# Shaping a minibinder against a TerB family protein

The target is a bacterial tellurite resistance protein of the TerB family, and the sequence used here may be a single domain of it. The binding site offers a hydrophobic helical surface, acidic side chains along its edges and a loop with exposed backbone. All structures and outcomes here are computational, judged from a predicted interface rather than an assay.

Target sequence: MKEQAEFYRVGLLLGSVKLADVIAWCDSVIMAEASPDINIIEASVSGSKGINAVADALSQVKGEFDKRALTRRIFRSMFDLVSQDRKQAPKVAGWLYHMATDNDVPNDEAEPEMWCFWDAIDLAVDGIYGDEEKLVDEMLQFLKTHSESVS

Starting binder, a helical design of 89 residues: SEKLEEKKEEVKEEMMEAIIKAIKELLREGLDEEEVYEVAGKILQKYLEALEEAEDEEEAEELLEEFEEEVEEMLEEFREEKEEEKKKS

Folding the sequences together gives this model.
């Protein structure tokens, strides 16, 4: 439960998940669990207070999680998105940058390349510098490699 | 209707806010977290199901009143249980 709450918390902060999907998940937990955590109920009711209020409630959900496994899961979801629709690559590159620089996500697993994809792809898309297709392939290889690491 | 759905969302929010408040009060009083969550969860699940099936705004409002009564009964039952435990040596 805590790992899923953390996945949604990070997704809200990055902008990679929809608030409505997070609230729907919270409501499903409330209906399915014998002893729903108060912080899931808090998250469900906090949508009108904004993304930060929901994320804060999710951060307080009880339990432990493997930060490395969470990071691999986030990378896998990004890999899948770009693999299915390469036009998502600039957006995903932006999420990787924010993931590397935002103190509210597990940035102790940040890799040096995460800082660079966004600017590089942005320049290539604008026709200023670089090869867009090659850079997207490099980002996909990064995401694949780091989503397959053993915890 | 659109008005009914808006009323249901308002009632749902009020139910959740009330039960959060009750849970926090009980935990602050030292009651067992798992037991509190289990009882509160059952009450909330029962009323959220009933609210989804409500056919008009009056019915939704009546469910909120009934919910609030069940939350008060939950508070009383837990506090009675704690008082009985204090009498044991």
């Amino acid at each position: 439960m805590k790992e899923q709450a953390e996945f949604y918390r990070v997704g809200l902060l990055l902008g990679s998940v929809k608030l409505a999907d997070v609230i729907a998940w919270c409501d499903s937990v409330i209906m399915a669990e014998a002893s729903p955590d108060i912080n899931i109920i808090e998250a469900s009711v906090s949508g009108s207070k904004g993304i930060n209020a929901v994320a804060d409630a999710l951060s307080q959900v009880k339990g432990e999680f493997d930060k490395r496994a969470l990071t691999r899961r986030i990378f896998r979801s990004m890999f899948d998105l770009v693999s299915q629709d390469r036009k998502q690559a600039p957006k995903v590159a932006g999420w990787l940058y924010h993931m590397a620089t935002d103190n509210d996500v597990p940035n102790d697993e940040a890799e040096p390349e995460m800082w660079c994809f966004w600017d590089a792809i942005d320049l290539a898309v604008d026709g200023i510098y670089g090869d867009e297709e090659k850079l997207v392939d490099e980002m996909l290889q990064f995401l694949k490699t780091h989503s397959e690491s053993v915890s | 209707s659109e008005k009914l759905e808006e009323k249901k969302e308002e009632v749902k929010e009020e139910m959740m806010e009330a039960i959060i408040k009750a849970i926090k009060e009980l935990l602050r009083e030292g009651l067992d977290e798992e037991e509190v969550y289990e009882v509160a969860g059952k009450i909330l699940q029962k009323y959220l199901e009933a609210l989804e099936e409500a056919e008009d705004e009056e019915e939704a409002e009546e469910l909120l009143e009934e919910f609030e009564e069940e939350v008060e009964e939950m508070l009383e039952e837990f506090r009675e249980e704690k008082e009985e435990e204090k009498k044991k040596s």

At the start, binder helix 1 lies across the target's I38, I41, S44 and V45, with salt bridges to D27 and E42. Binder helix 2 covers the target's I30 and M31, follows the loop from E33 to D37 and reaches K62. Each trial makes several swaps in the parent, the best design so far, and swaps always name binder residues.

## Helix 1 and the hydrophobic patch

With E13R/M16D/E38L in trial 1, the binder plausibly binds far worse, and no reliable complex emerges. In the parent, E13 rests on target V45, M16 covers target I41, S44 and V45, and E38 only grazes the loop. An aspartate at 16 would remove that cover and bring negative charge near target D27, a likely cost, though the swaps cannot be separated.

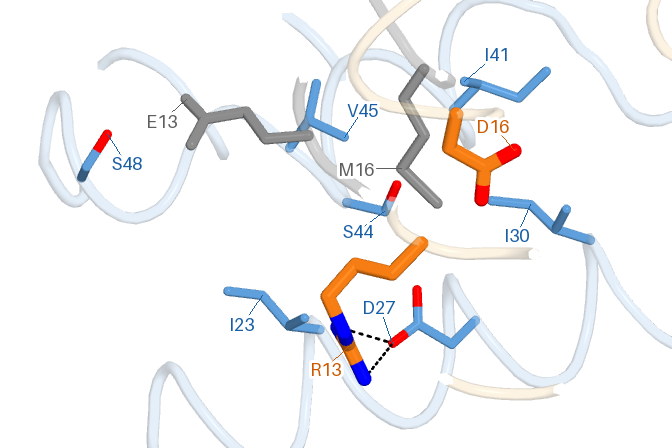
M16D and E13R near target D27, I41, S44 and V45, with old side chains in gray, new ones in orange and target residues in blue. Here and below, any dashes link polar atoms that lie close in one sampled model; the text follows the consensus of the predictions, so the two can differ.

Trial 2 introduces E13N/M16R/Y37E, and the predicted verdict is a large impairment, again without a dependable pose. Both M16 and Y37, which lies against target S35, D37 and I38, give way to charged residues. Disturbing the packing of both helices together may be too much.

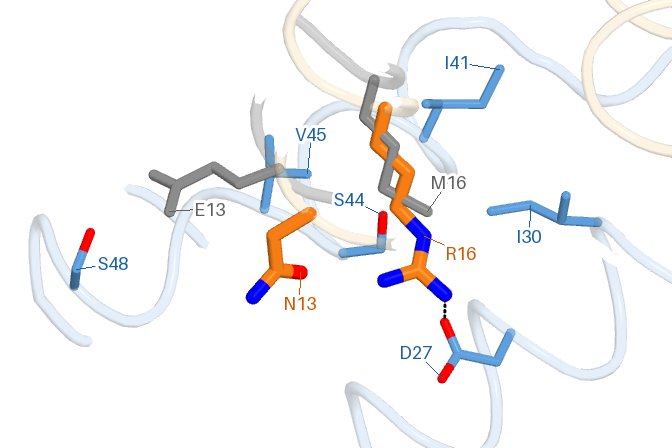
M16R and E13N beside target D27, I41, S44 and V45.

The I20H/E34L/E38Q variant of trial 3 is expected to bind much less tightly than the parent, and it cannot be placed with confidence. Binder E34 and E38 hardly touch the target, whereas I20 nestles among target I38, I41 and E42. A polar ring in that largely greasy spot is the natural suspect.

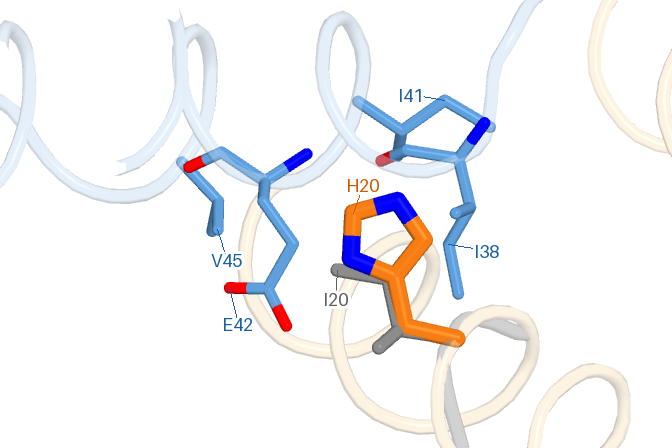
I20H among target I38, I41 and E42, with the variant laid onto the parent's pose.

In trial 4, I20V/I23K/E34Q comes out far weaker than the parent in the prediction, with no trustworthy pose. Valine shortens the side chain at 20, while lysine puts a charge where I23 leans on target I38. Burying that charge could well be the greater cost.

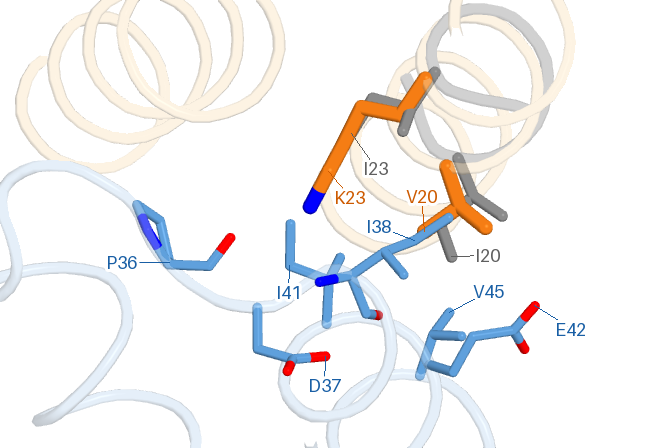
I20V and I23K near target I38, I41 and E42, with the variant laid onto the parent's pose.

Against the parent, the M16K/Y37Q/E38K variant of trial 5 is predicted to be the stronger binder, and it becomes the new parent. K16 keeps methionine's packing on target I41, S44 and V45, while adding a hydrogen bond to S44 and a salt bridge to D27. Lysine can do both jobs because its charge sits at the end of a long hydrocarbon stem. On helix 2, Q37 trades tyrosine's packing for a hydrogen bond to the backbone of target I38, and K38 makes a backbone hydrogen bond with target S35. Binder I19 also meets target I41, while K12 loses its bridge to D27. The credit belongs to the three swaps jointly.

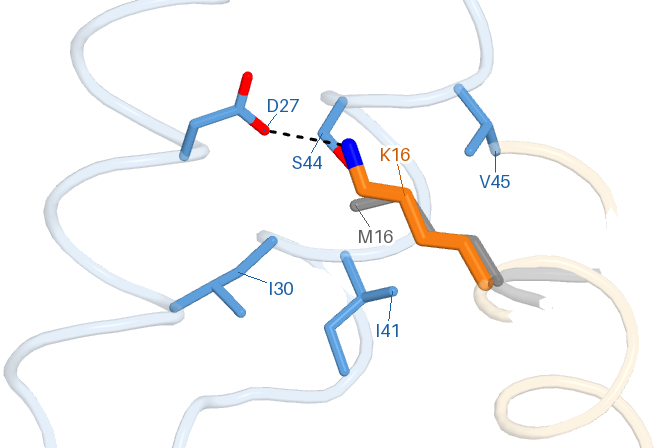
M16K with target D27, I41, S44 and V45.

With I23L/K24R/K38M in trial 6, the binder plausibly binds about the same, so the parent stays. L23 still packs on target I38, and R24 keeps the salt bridge to target E42 but leaves I38. M38 retains the backbone bond to target S35 and packs against it, suggesting that this bond does not need lysine.

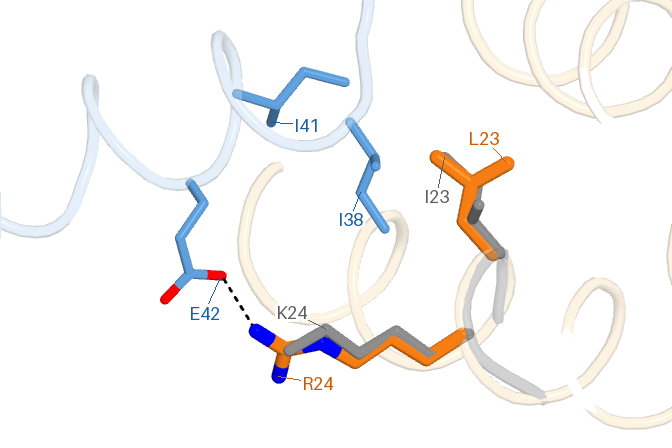
K24R and I23L beside target I38, I41 and E42.

## Helix 2 along the loop and M31

Trial 7 brings in E34Y/G41F/L48R, and the computed result is a severe impairment, with no credible complex. Binder G41 sits just off target P36, where a phenyl ring may find no room. Arginine also replaces the leucine lying on target M31, and tyrosine adds bulk near S35, so the cause remains uncertain.

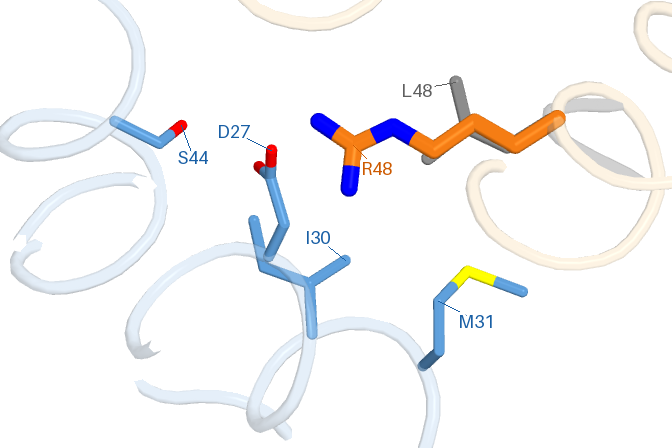
L48R near target D27, I30 and M31, with the variant laid onto the parent's pose.

The E33R/L44R/Q45M variant of trial 8 is modelled as binding far less tightly, and in a different pose. In the parent, binder E33 pairs with target K62, L44 packs on target I30 and I41, and Q45 hydrogen bonds to the backbone of target I30 and E33. Now R33 lies by target I38, N39 and E42 and pairs with D56, R44 bonds to the backbone of target A34, and M45 has no stable partner. The new contacts apparently do not repay the loss of the original anchors.

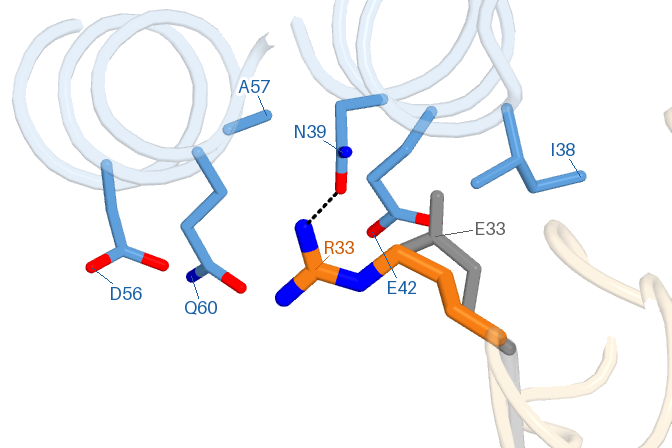
E33R with target I38, N39, E42 and D56, with the parent laid onto the variant's pose.

## Around target I38 and the loop's edge

In trial 9, I20L/I23M/K24Q is predicted to be stronger than the parent and takes its place. L20 keeps isoleucine's contacts with target I38, I41 and E42, while the longer, flexible M23 reaches I41 as well as I38. Q24 gives up the salt bridge to E42 and only brushes the target. Elsewhere, binder K12 regains target D27 and E17 settles on V45, while binder K16, I19 and L44 come off I41. A better fit over the two target isoleucines may outweigh the lost bridge, though no swap is tested alone.

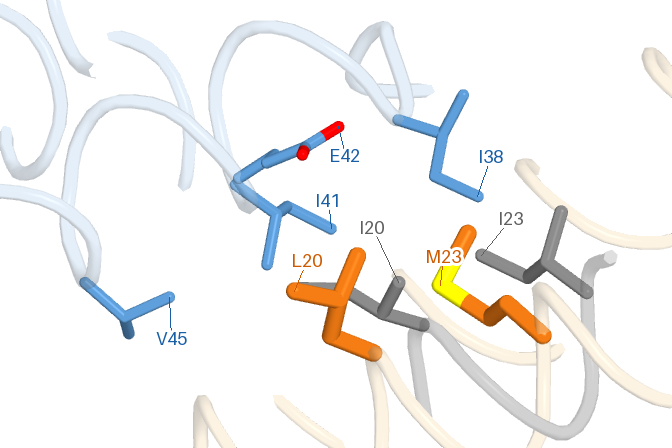
I20L and I23M against target I38, I41 and E42.

Compared with this parent, the K12E/E34R/Q37H variant of trial 10 is predicted to be much the weaker binder. E12 turns a salt bridge with target D27 into a meeting of like charges. R34 loses the hydrogen bonds that the parent's E34 makes to target S35, and H37 packs on target D37 and I38 without glutamine's bond to the backbone. Binder K16 also stops packing on target S44. Any of these losses could contribute.

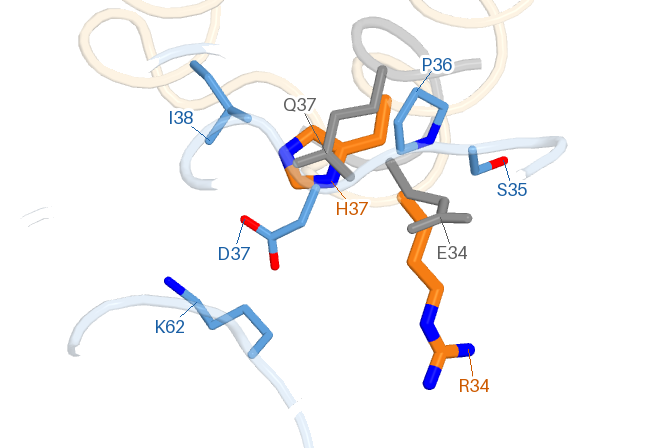
Q37H and E34R beside target S35, D37 and I38.

With E17R/L20V/L48V in trial 11, predicted binding is about the same, and the parent is kept. R17 stays on target V45 and adds a hydrogen bond to its backbone, while V48 still touches target M31. V20 holds target I41 and E42 but no longer reaches I38, which binder L27 now contacts. Binder Q24 gains a hydrogen bond to E42, and binder E33 drifts near the like charge of target D37. Since valine is tolerated at 20 here, I23K looks the likelier culprit in trial 4.

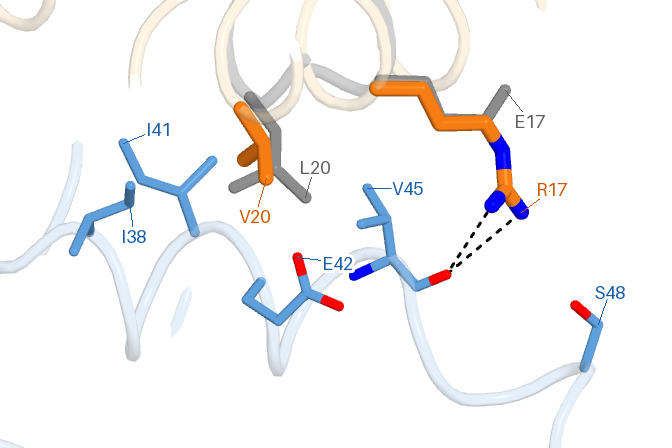
L20V and E17R near target I38, I41, E42 and V45.

Trial 12 introduces Q37E/E81Q/E84A, and the predicted verdict is no real change. The two helix 3 positions make no lasting contact before or after. E37 preserves the bond to the backbone of target I38 and gains a salt bridge to target K62, but it also sits close to target D37. Attraction and repulsion may roughly cancel.

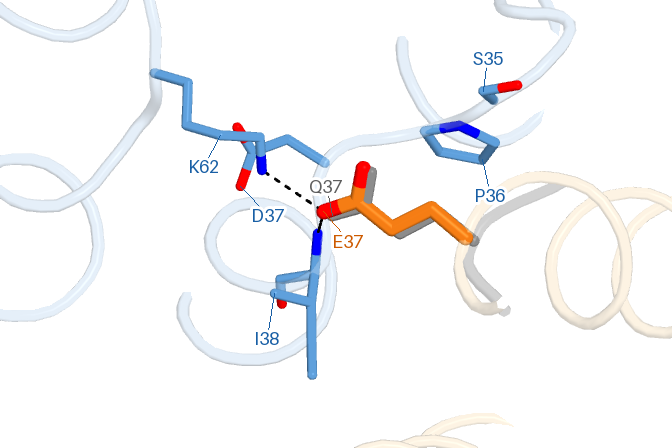
Q37E among target S35, D37, I38 and K62.

## The flanks at D27, M31 and V45

The E13F/K38Y/L48K variant of trial 13 is expected to bind about as tightly as the parent. F13 packs on target V45, which glutamate only skimmed, and Y38 exchanges the backbone bond to target S35 for packing on A34. K48 lies along target M31 as leucine did and adds a salt bridge to D27. These extra contacts bring no net gain, but they suggest that positive charge at 48 does not by itself explain trial 7.

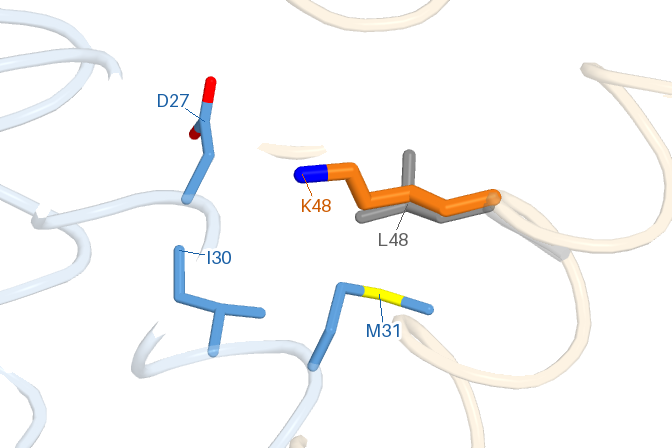
L48K with target D27, I30 and M31.

In trial 14, K16V/E17D/E34R is computed to be far weaker than the parent. V16 still touches target V45 but has neither the reach nor the amine to bond with D27 and S44. The shorter D17 nearly loses V45, and R34 keeps only the backbone bond to target S35. Binder E49 also leaves target M31. Losing K16 is an appealing explanation, although E34R features in the drop of trial 10 too.

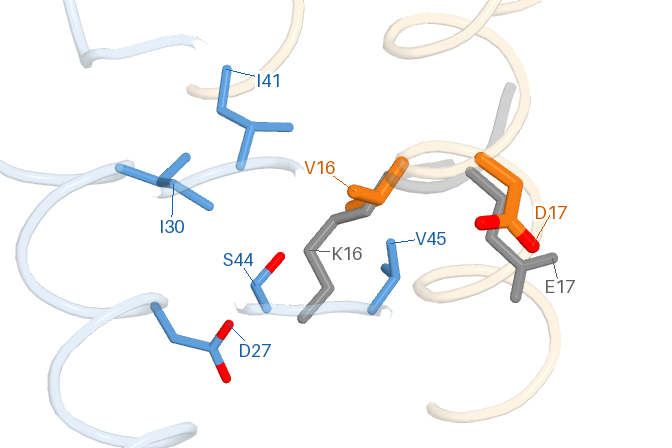
K16V and E17D near target D27, S44 and V45.

Against the parent, the Y47F/L48F/E69G variant of trial 15 is predicted to be an equally good binder. Positions 47 and 69 stay clear of the target, and F48 takes over leucine's packing on target M31. Binder E13 and L44 gain some packing, while the K12 bridge to target D27, the K16 bond to S44 and the E49 contact with M31 disappear. None of those three seems indispensable.

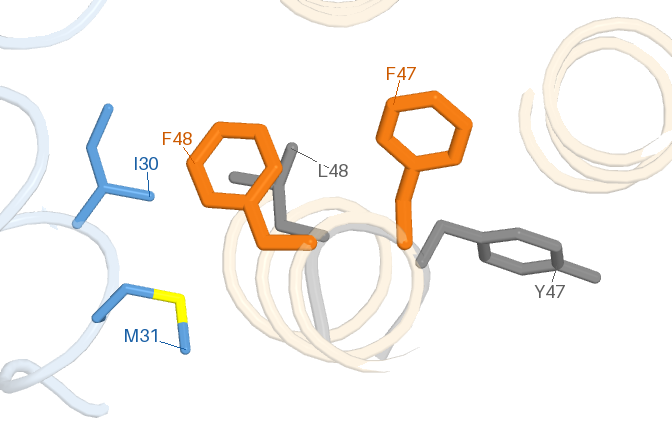
L48F and Y47F near target I30 and M31.

## Polar contacts with the target's backbone

With K16H/E33Y/Q45V in trial 16, the binder plausibly binds far worse, and the modelling settles on no convincing pose. Histidine is shorter than lysine and mostly uncharged, making it a poor partner for target D27. Tyrosine cannot form the salt bridge to target K62, and valine's side chain cannot hydrogen bond to the backbone of target I30 and E33. With three polar anchors changed, blame cannot be assigned to one.

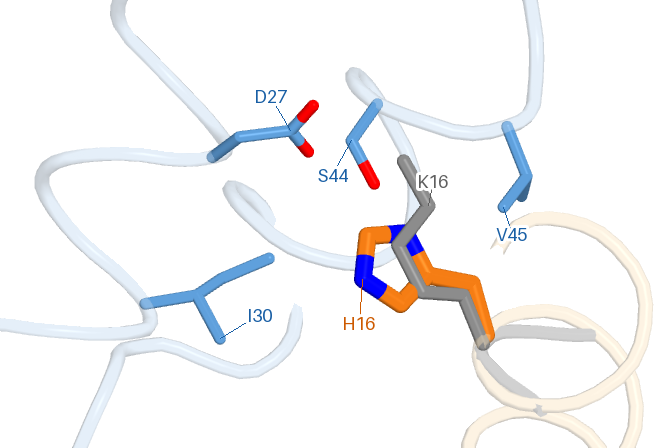
K16H near target D27, S44 and V45, with the variant laid onto the parent's pose.

Trial 17 introduces Q37P/Q45M/E49Q, and the predicted outcome is a large impairment. M45 and Q49 both still pack on target M31, but methionine loses glutamine's bonds to the backbone of target I30 and E33. P37 forfeits the bond to target I38, scarcely reaches the loop and may distort helix 2. Packing alone does not appear to replace these hydrogen bonds.

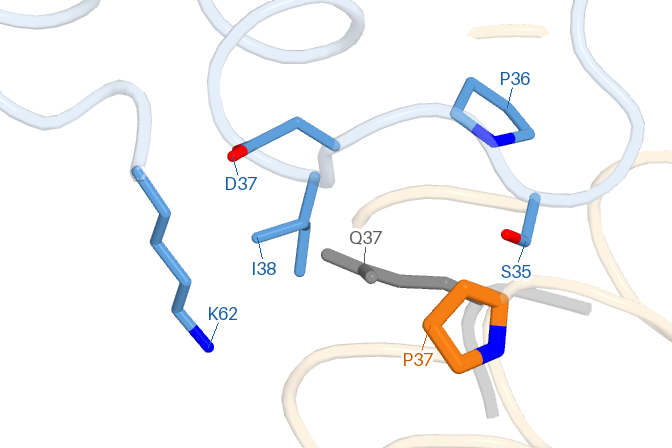
Q37P beside target S35, P36, D37 and I38.

The E13D/E34V/Q37E variant of trial 18 is modelled as binding about as tightly as the parent. D13, like glutamate, only grazes target V45. E37 again keeps the bond to the backbone of target I38 and pairs with K62 while lying near target D37. V34 loses both hydrogen bonds to target S35 without a net penalty, so their loss is unlikely to explain the other drops involving position 34.

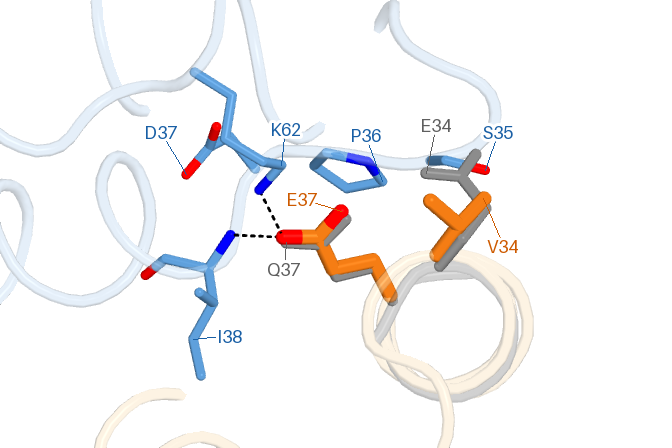
Q37E and E34V with target S35, P36, D37, I38 and K62.

## The whole interface

The best design is the one from trial 9, carrying M16K/Y37Q/E38K and I20L/I23M/K24Q. It is predicted to bind far better than the start, with a confidently modelled interface.

Final binder: SEKLEEKKEEVKEEMKEAILKAMQELLREGLDEEEVQKVAGKILQKYLEALEEAEDEEEAEELLEEFEEEVEEMLEEFREEKEEEKKKS

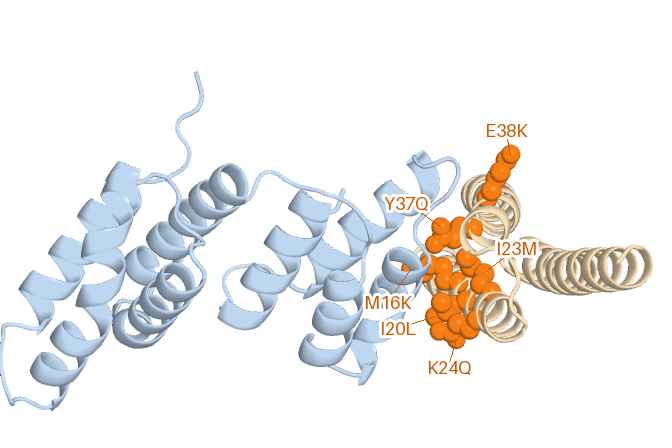
The final complex, with the target in pale blue, the binder in pale orange and the side chains that differ from the start as orange spheres.

On helix 1, the predictions favor nonpolar side chains at binder positions 20 and 23 over target I38 and I41, with leucine and methionine in the best design. They favor lysine at 16, lying across target V45 and S44 and reaching D27, with K12 alongside. Variants with aspartate, arginine, valine or histidine at 16 all fare much worse, though always with other swaps.

On helix 2, they favor glutamine or glutamate at 37 and glutamine at 45, which bond to the target's backbone, along with E33 facing target K62 and L44 on target I30. Position 48 accepts varied side chains that can lie on target M31, and positions 13 and 38 also have latitude. The changes to avoid, each inferred from combined swaps, are acids facing target D27, polar or charged groups at 20 and 23, arginine at 33, 34 or 44, bulk at 41, proline at 37 and a nonpolar replacement for Q45.